Fitting a nanobody to a helical surface of PhnA

How does a binder grip a surface that is greasy in the middle and charged around the rim? On this PhnA protein from Verrucomicrobiae, one helix presents V71, A73, G74, M75 and W77, and another presents E103, A104 and T107. Around them lie the acidic E23, E67, E79 and D109 and the basic R70. A binder has to cover the nonpolar part without stranding charged groups away from water.

Target sequence: MAALQSFGKDLARRAKSKCELCERAGEKLRIFEVPPEQRDPDMGRCLLLCGRCYEQADEPRRFQPGEHWRVLAGMAWSEIPMVQVMAVRLLRRQQDTQAWAREALATLDLEEEMETLVTECV

Starting nanobody: QVQLQESGGGLVQAGGSLRLSCAASGSPPRIPASGWYRQAPGKEREFVAAIRESGSTKYADSVKGRFTISRDNAKNTVYLQMNSLKPEDTAVYYCAVFPPGSLSALYWGQGTQVTVSS

In silico complex, binder last:
Amino acid sequence: MAALQSFGKDLARRAKSKCELCERAGEKLRIFEVPPEQRDPDMGRCLLLCGRCYEQADEPRRFQPGEHWRVLAGMAWSEIPMVQVMAVRLLRRQQDTQAWAREALATLDLEEEMETLVTECV
Amino acid sequence: QVQLQESGGGLVQAGGSLRLSCAASGSPPRIPASGWYRQAPGKEREFVAAIRESGSTKYADSVKGRFTISRDNAKNTVYLQMNSLKPEDTAVYYCAVFPPGSLSALYWGQGTQVTVSS
Repeated sequence: MAALQSFGKDLARRAKSKCELCERAGEKLRIFEVPPEQRDPDMGRCLLLCGRCYEQADEPRRFQPGEHWRVLAGMAWSEIPMVQVMAVRLLRRQQDTQAWAREALATLDLEEEMETLVTECV
Repeated sequence: QVQLQESGGGLVQAGGSLRLSCAASGSPPRIPASGWYRQAPGKEREFVAAIRESGSTKYADSVKGRFTISRDNAKNTVYLQMNSLKPEDTAVYYCAVFPPGSLSALYWGQGTQVTVSS
């Protein structure tokens, strides 16, 4: 709650004021806690997302597969762990309907630690 | 549109070295990562090495200590230095570029054959 808001300046600096999934600039960004929710707030578990990415990442029933997410093929190579986690999770949601998502996933060589983080919540 | 051209493959004796090159033309302004993959006959394509925009690298366990990926941004070229080659390194090697573009998820080269004889 208040602790999440205290991360805002540091998150914005890390994100260069852009959405950390689609890299769109110039929009209001929201702090997204990467599931599963942690008991104590942790900046390392947070992303800054635009409204579109936030709503679709937060609510699976609102998720819309498609071209918006092509950027995830590159973002799955991010050195920011929770960007990589969410990029892989969202690519996996699309692999049955989007050939480009299957191809992007096939090129990844996830380490065991990262695979564990990705699969903690689907 | 990005076009990738691999070169440097060939026949080499076990223990030998080769250096593969992957030249990119028409590259997008930003490339989060570039990598090398290989496919032996009858096997699935497998990851070999990658280099990220920051310069950090990643290697498959089977090639760590023997292969080195590097990049020359001025030439838009990615290299794979392969030392201490083994017969099991025999494969077609492909380079890939992972652009942030809305047009494609990634770009592949046509491949270059590496054959390691015992």

Residues are numbered sequentially along each chain, not by an antibody scheme. The structures are computed, and each change in binding is a model's prediction about the interface, not a measurement.

At the start, the binder's A33, A50, R52 and F98 surround the target's W77. Framework residues Y37 and W108 hydrogen-bond to the target's T107 backbone and E103, respectively, while R30 in CDR1 forms a salt bridge with the target's E23. Every edit is to the binder, and each mutant is made from the best design so far, which I call the working design.

Binding after S56→Y is predicted to be far worse than that of the starting design. This CDR2 serine only grazes the target's E79, and with tyrosine the model cannot place the binder reliably. The ring may be too bulky there, but so faint an original contact explains little.

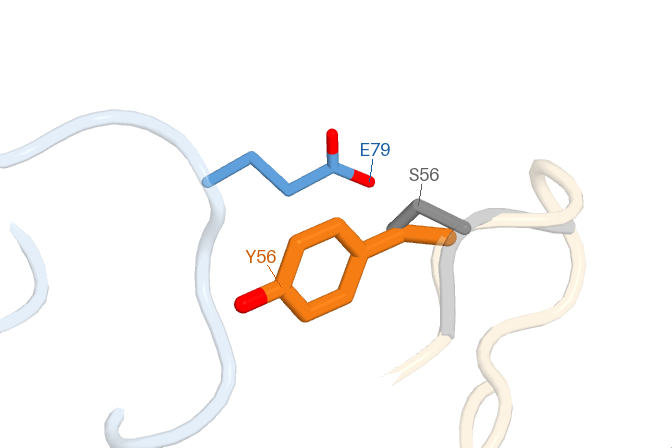
S56→Y overlaid on the earlier pose near the target's E79, with the old side chain gray, the new one orange and target residues blue. Here and below, any dashes link polar atoms that lie close in one sampled model; the text counts only contacts that most of the models share.

In terms of predicted binding, R52→S + F98→W + S102→D is a long step backward. R52 in CDR2 hydrogen-bonds to the target's W77 backbone and lies against E79. In CDR3, F98 rests on the target's W77 and T107, while S102 skims E67 and R70. The mutant has no dependable pose. Two substantial contacts are altered at once, so I cannot blame any one edit.

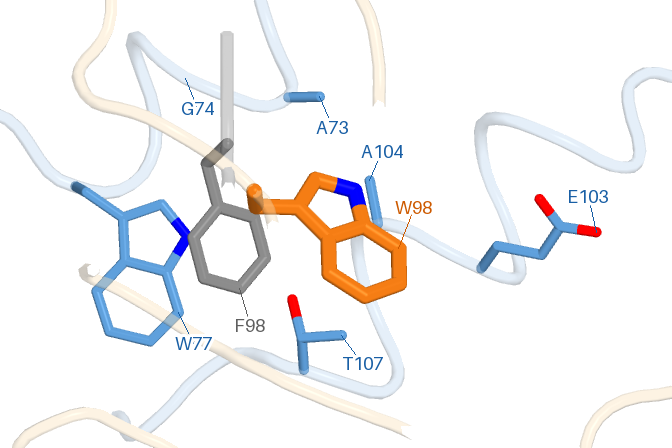
F98→W among the target's A73, G74, W77, E103, A104 and T107.

My read on A33→Y, from the prediction, is a large loss in affinity. This CDR1 alanine sits directly against the target's W77, and tyrosine leaves no convincing complex. A methyl group probably fits where a second aromatic ring cannot.

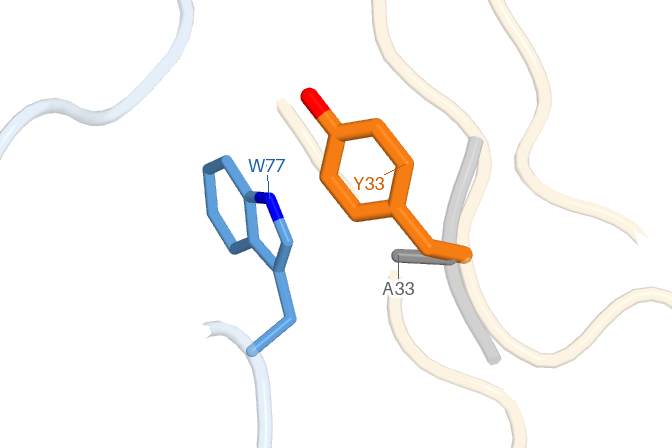
A33→Y beside the target's W77.

L106→R on the binder sends predicted binding sharply down. The CDR3 leucine leans on the target's E103, so arginine might seem a natural partner, yet no reliable pose emerges. I suspect the position needs nonpolar packing, and the target's nearby R70 may also disfavor a positive charge.

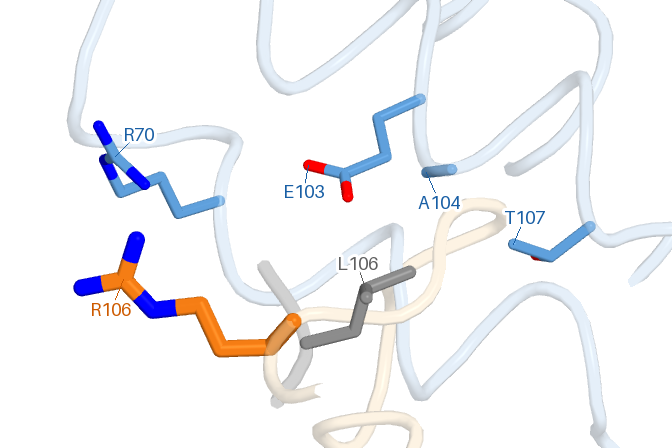
L106→R overlaid on the earlier pose, with the target's R70, E103, A104 and T107.

Binding after R30→S + F98→M + A105→P is expected to be much weaker than that of the working design. The edits remove the arginine that pairs with the target's E23, replace the ring against W77 and T107, and put proline where CDR3 brushes R70. The model finds no trustworthy arrangement, and any of these could be responsible.

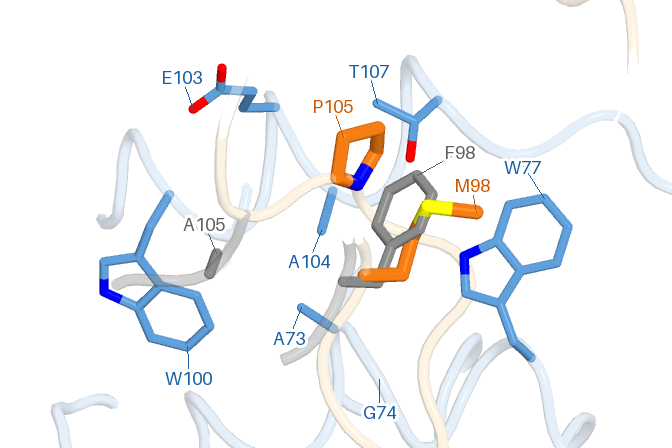
F98→M and A105→P overlaid on the earlier pose, near the target's G74, W77, W100 and T107.

For modelled binding, P100→A is a large improvement, and it becomes the working design. The CDR3 proline lightly touches the target's E23 and V71, and alanine adds only a glancing contact with M75. That hardly accounts for the gain. My inference is that removing the second of two consecutive prolines lets the loop settle better.

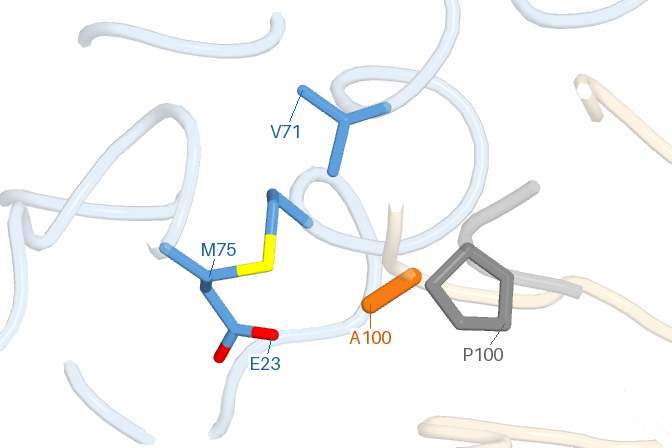
P100→A with the target's E23, V71 and M75.

I read P32→R + F98→L + A100→S as a predicted loss in affinity. In CDR1, the proline touches the target's G74, whereas arginine also covers M75 and W77 and forms a salt bridge with E23. But the binder's R30 loses its own bridge to E23, so the pairing merely changes hands. L98 keeps the target's W77 and gives up T107, S100 slips off V71 and M75, and the binder's A105 leaves the target's W100. Thinner CDR3 packing may outweigh the added CDR1 contact.

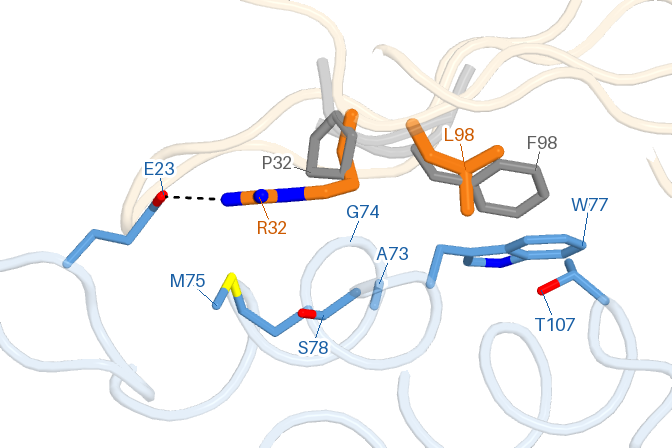
F98→L and P32→R with the target's E23, G74, M75, W77 and T107.

G101→D takes predicted binding up, and the edit is kept. The CDR3 glycine barely reaches the target's V71, and aspartate skims both V71 and R70 without forming a salt bridge. Nearby, the binder's L103 gains a backbone hydrogen bond to R70. Replacing a flexible glycine may help hold the loop in a useful shape.

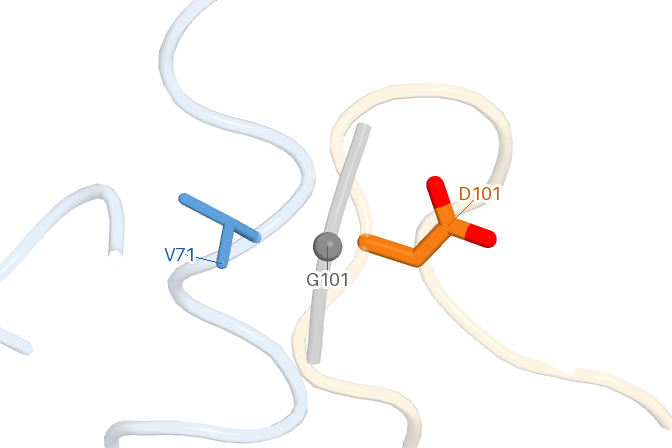
G101→D beside the target's V71.

Binding after A105→G is computed to be on par with that of the working design, which stays as it is. Alanine packs against the target's R70 and W100, while glycine only brushes R70 and A73. The binder's S54 gains a backbone hydrogen bond to the target's E79, but R52 loses its bond to the W77 backbone and L103 its bond to R70. The changes apparently cancel.

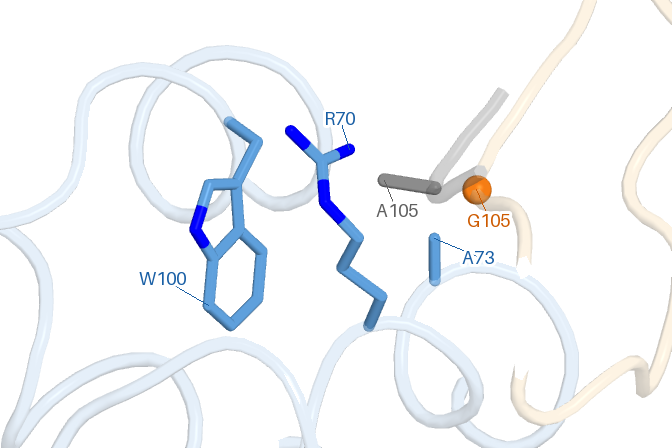
A105→G with the target's R70, A73 and W100.

In predicted binding, P32→L is a step forward, and it joins the working design. Leucine keeps the proline's contact with the target's G74 and extends to M75. The binder's S54 also gains a backbone hydrogen bond to the target's E79, and K58 a salt bridge with E111. Glycine leaves an open spot on a helix, and leucine seems well suited to covering it and the methionine next door.

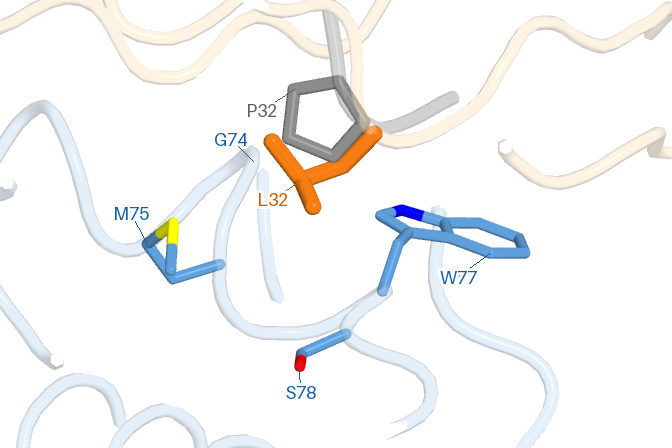
P32→L with the target's G74, M75, W77 and S78.

My reading of the model on E53→R is that affinity falls. Swapping an acid for a base near the target's E79 looks attractive, but this CDR2 glutamate hydrogen-bonds to E79 through its backbone, and arginine makes only slight contact. The binder's L103 also loses its bond to the target's R70, and A105 its packing on the target's W100. Backbone placement seems to matter more here than opposite charges.

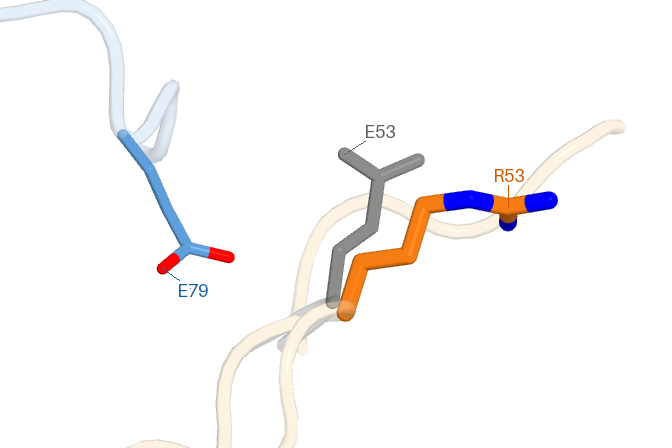
E53→R beside the target's E79.

L106→F leaves predicted binding flat and is not adopted. Phenylalanine keeps the leucine's contact with the target's E103 and spreads onto the target's A104 and T107. The position evidently tolerates a larger nonpolar group, though the extra coverage brings no clear benefit.

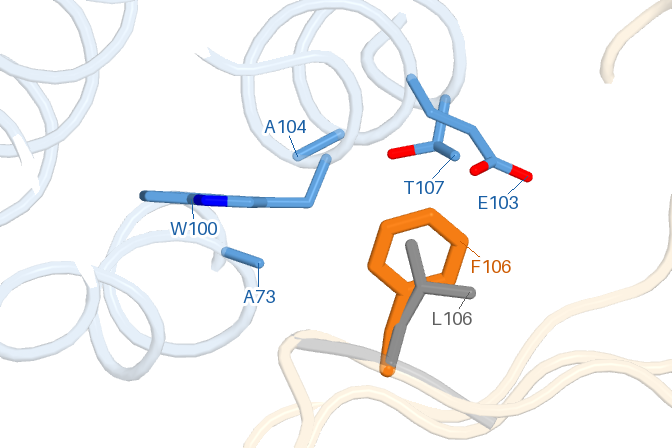
L106→F with the target's A73, W100, E103, A104 and T107.

Binding after A33→Y, now tried with L32, A100 and D101 in place, is predicted to be far worse than that of the working design. Alanine still nestles against the target's W77, and tyrosine again yields no credible pose. The same result in two backgrounds strengthens the case that space here is tight.

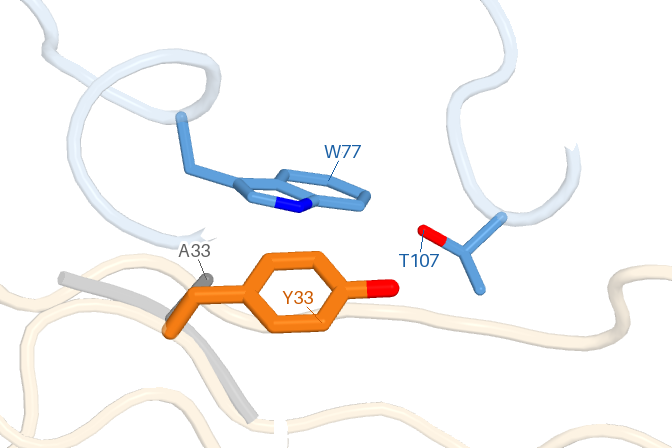
A33→Y overlaid on the earlier pose, with the target's W77 and T107.

As far as predicted binding goes, D101→S is neither a gain nor a loss, so aspartate stays. Its light contacts with the target's R70 and V71 give way to a hydrogen bond between the backbones of S101 and V71. Since serine does about as well, the earlier gain over glycine probably owes little to negative charge.

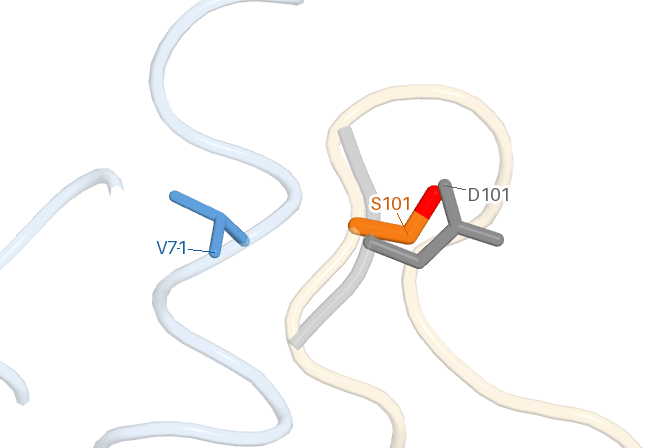
D101→S beside the target's V71.

Here's my read on R52→F + P99→A + A105→G: a predicted gain in affinity, and all three edits are carried forward. Phenylalanine lies against the target's W77 and E79, as arginine does by this stage, and A99 skims V71 and G74 just as proline does. Position 105 trades packing on the target's W100 for hydrogen bonds between its backbone and those of R70 and G74. The binder's L32 spreads onto the target's W77 and S78, although K58 loses its salt bridge with E111. Removing a proline and a methyl group may let CDR3 lie closer to the helix. A105→G alone made no predicted difference in an earlier background, so the credit belongs to the set.

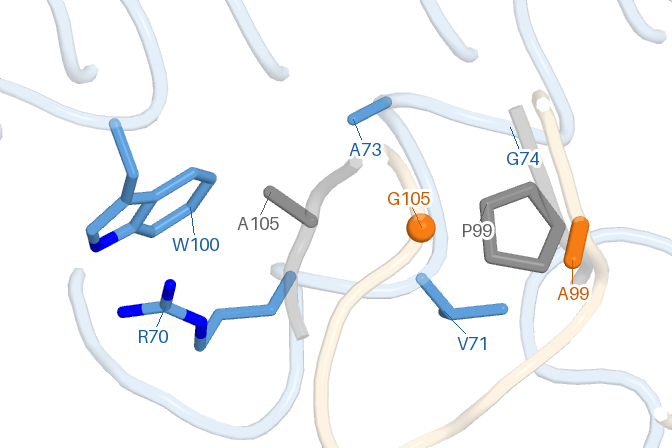
A105→G and P99→A with the target's R70, V71, A73, G74 and W100.

S56→T + F98→L + D101→P on the binder brings modelled binding far down, with no reliable pose. S56 and D101 only graze the target's E79 and V71, respectively, whereas F98 spans W77 and T107. Losing that ring is a plausible cause, but an earlier mutant with L98 still docks, so the new proline or threonine may well contribute.

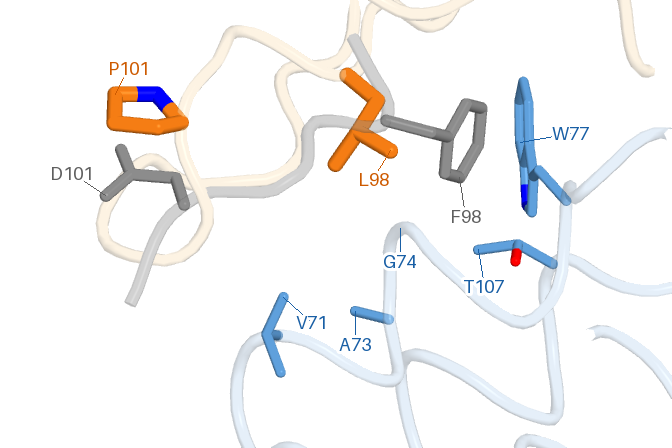
F98→L and D101→P with the target's V71, A73, G74, W77 and T107.

Binding after A33→T + A100→P + L106→D is expected to be much worse than that of the working design. T33 still meets the target's W77, and P100 keeps E23 and adds M75. But D106 has no stable contact where leucine lay against the target's E103, perhaps because the acids repel. The binder's L32 also loses the target's G74, W77 and S78, while F47 and K58 gain packing on D109. Restoring a proline that fared poorly before may add to the damage, though the effects cannot be separated.

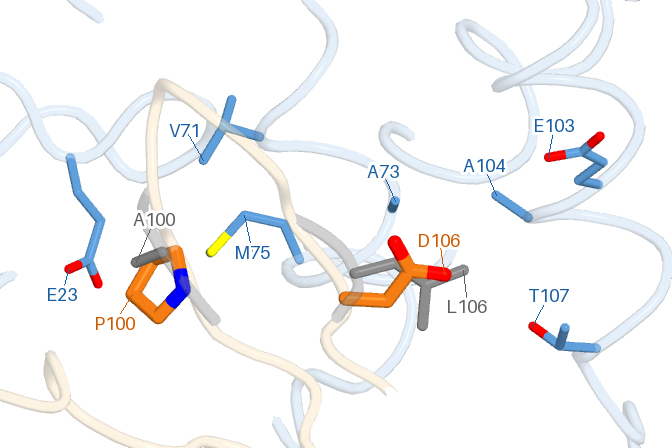
A100→P and L106→D with the target's E23, M75, E103 and T107.

In terms of computed binding, S102→R + L103→S + S104→R is about level with the working design, and is not kept. All three original CDR3 residues lightly touch the target's R70, and S102 also skims E67 and V71. R102 reaches the target's C22 but comes near the like-charged R24, S103 still grazes R70, and R104 puts another positive charge beside R70. This stretch seems tolerant, perhaps because it stays largely in solvent.

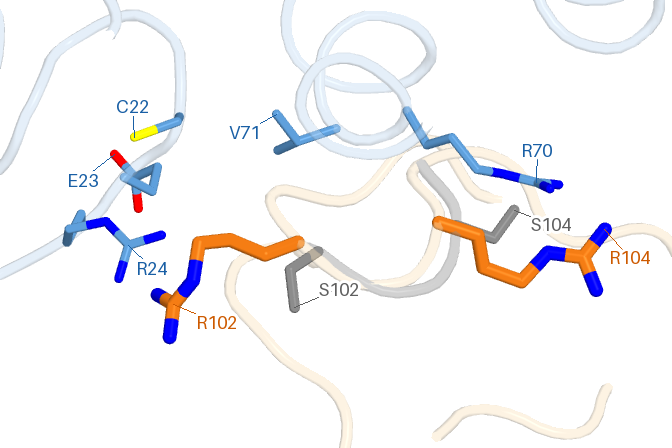
S102→R and S104→R with the target's C22, E23, R24, R70 and V71.

The best design overall carries P32→L + R52→F + P99→A + P100→A + G101→D + A105→G. It has a confidently modelled interface and is predicted to bind far better than the start.

Final nanobody: QVQLQESGGGLVQAGGSLRLSCAASGSPPRILASGWYRQAPGKEREFVAAIFESGSTKYADSVKGRFTISRDNAKNTVYLQMNSLKPEDTAVYYCAVFAADSLSGLYWGQGTQVTVSS

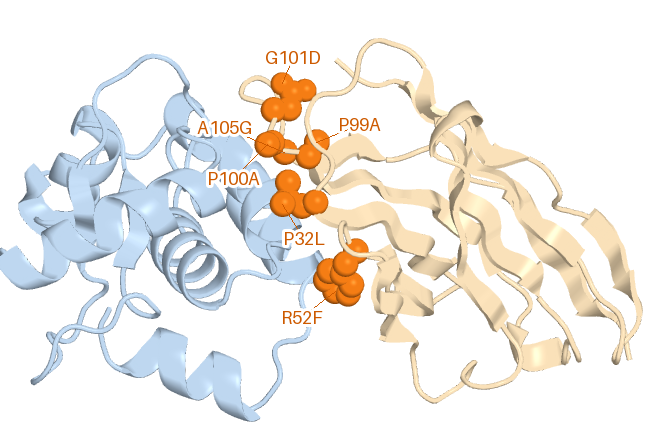
The final complex, with the target pale blue, the binder pale orange and the side chains that differ from the start as orange spheres.

The predictions favor a close, mostly nonpolar fit around the target's W77. That means a small residue at binder position 33, leucine at 32 to cover the target's G74 and M75, and A50, F52 and F98 completing the enclosure. Every mutant that replaces F98 fares worse, although none changes it alone. Position 106 suits leucine or phenylalanine against the target's E103.

Along the target's helix from R70 to M75, the predictions favor alanine over proline at binder position 100, aspartate or serine at 101, and, together with F52, A99 and a G105 whose backbone bonds to the helix. The best design also retains polar links from the binder's R30, Y37, S54, K58 and W108 to the target's E23, T107, E79, D109 and E103, respectively. The things to avoid are tyrosine at binder positions 33 and 56, charge at 106, and arginine at 53. An acid nearby on this target is not, by itself, a reason to add a base.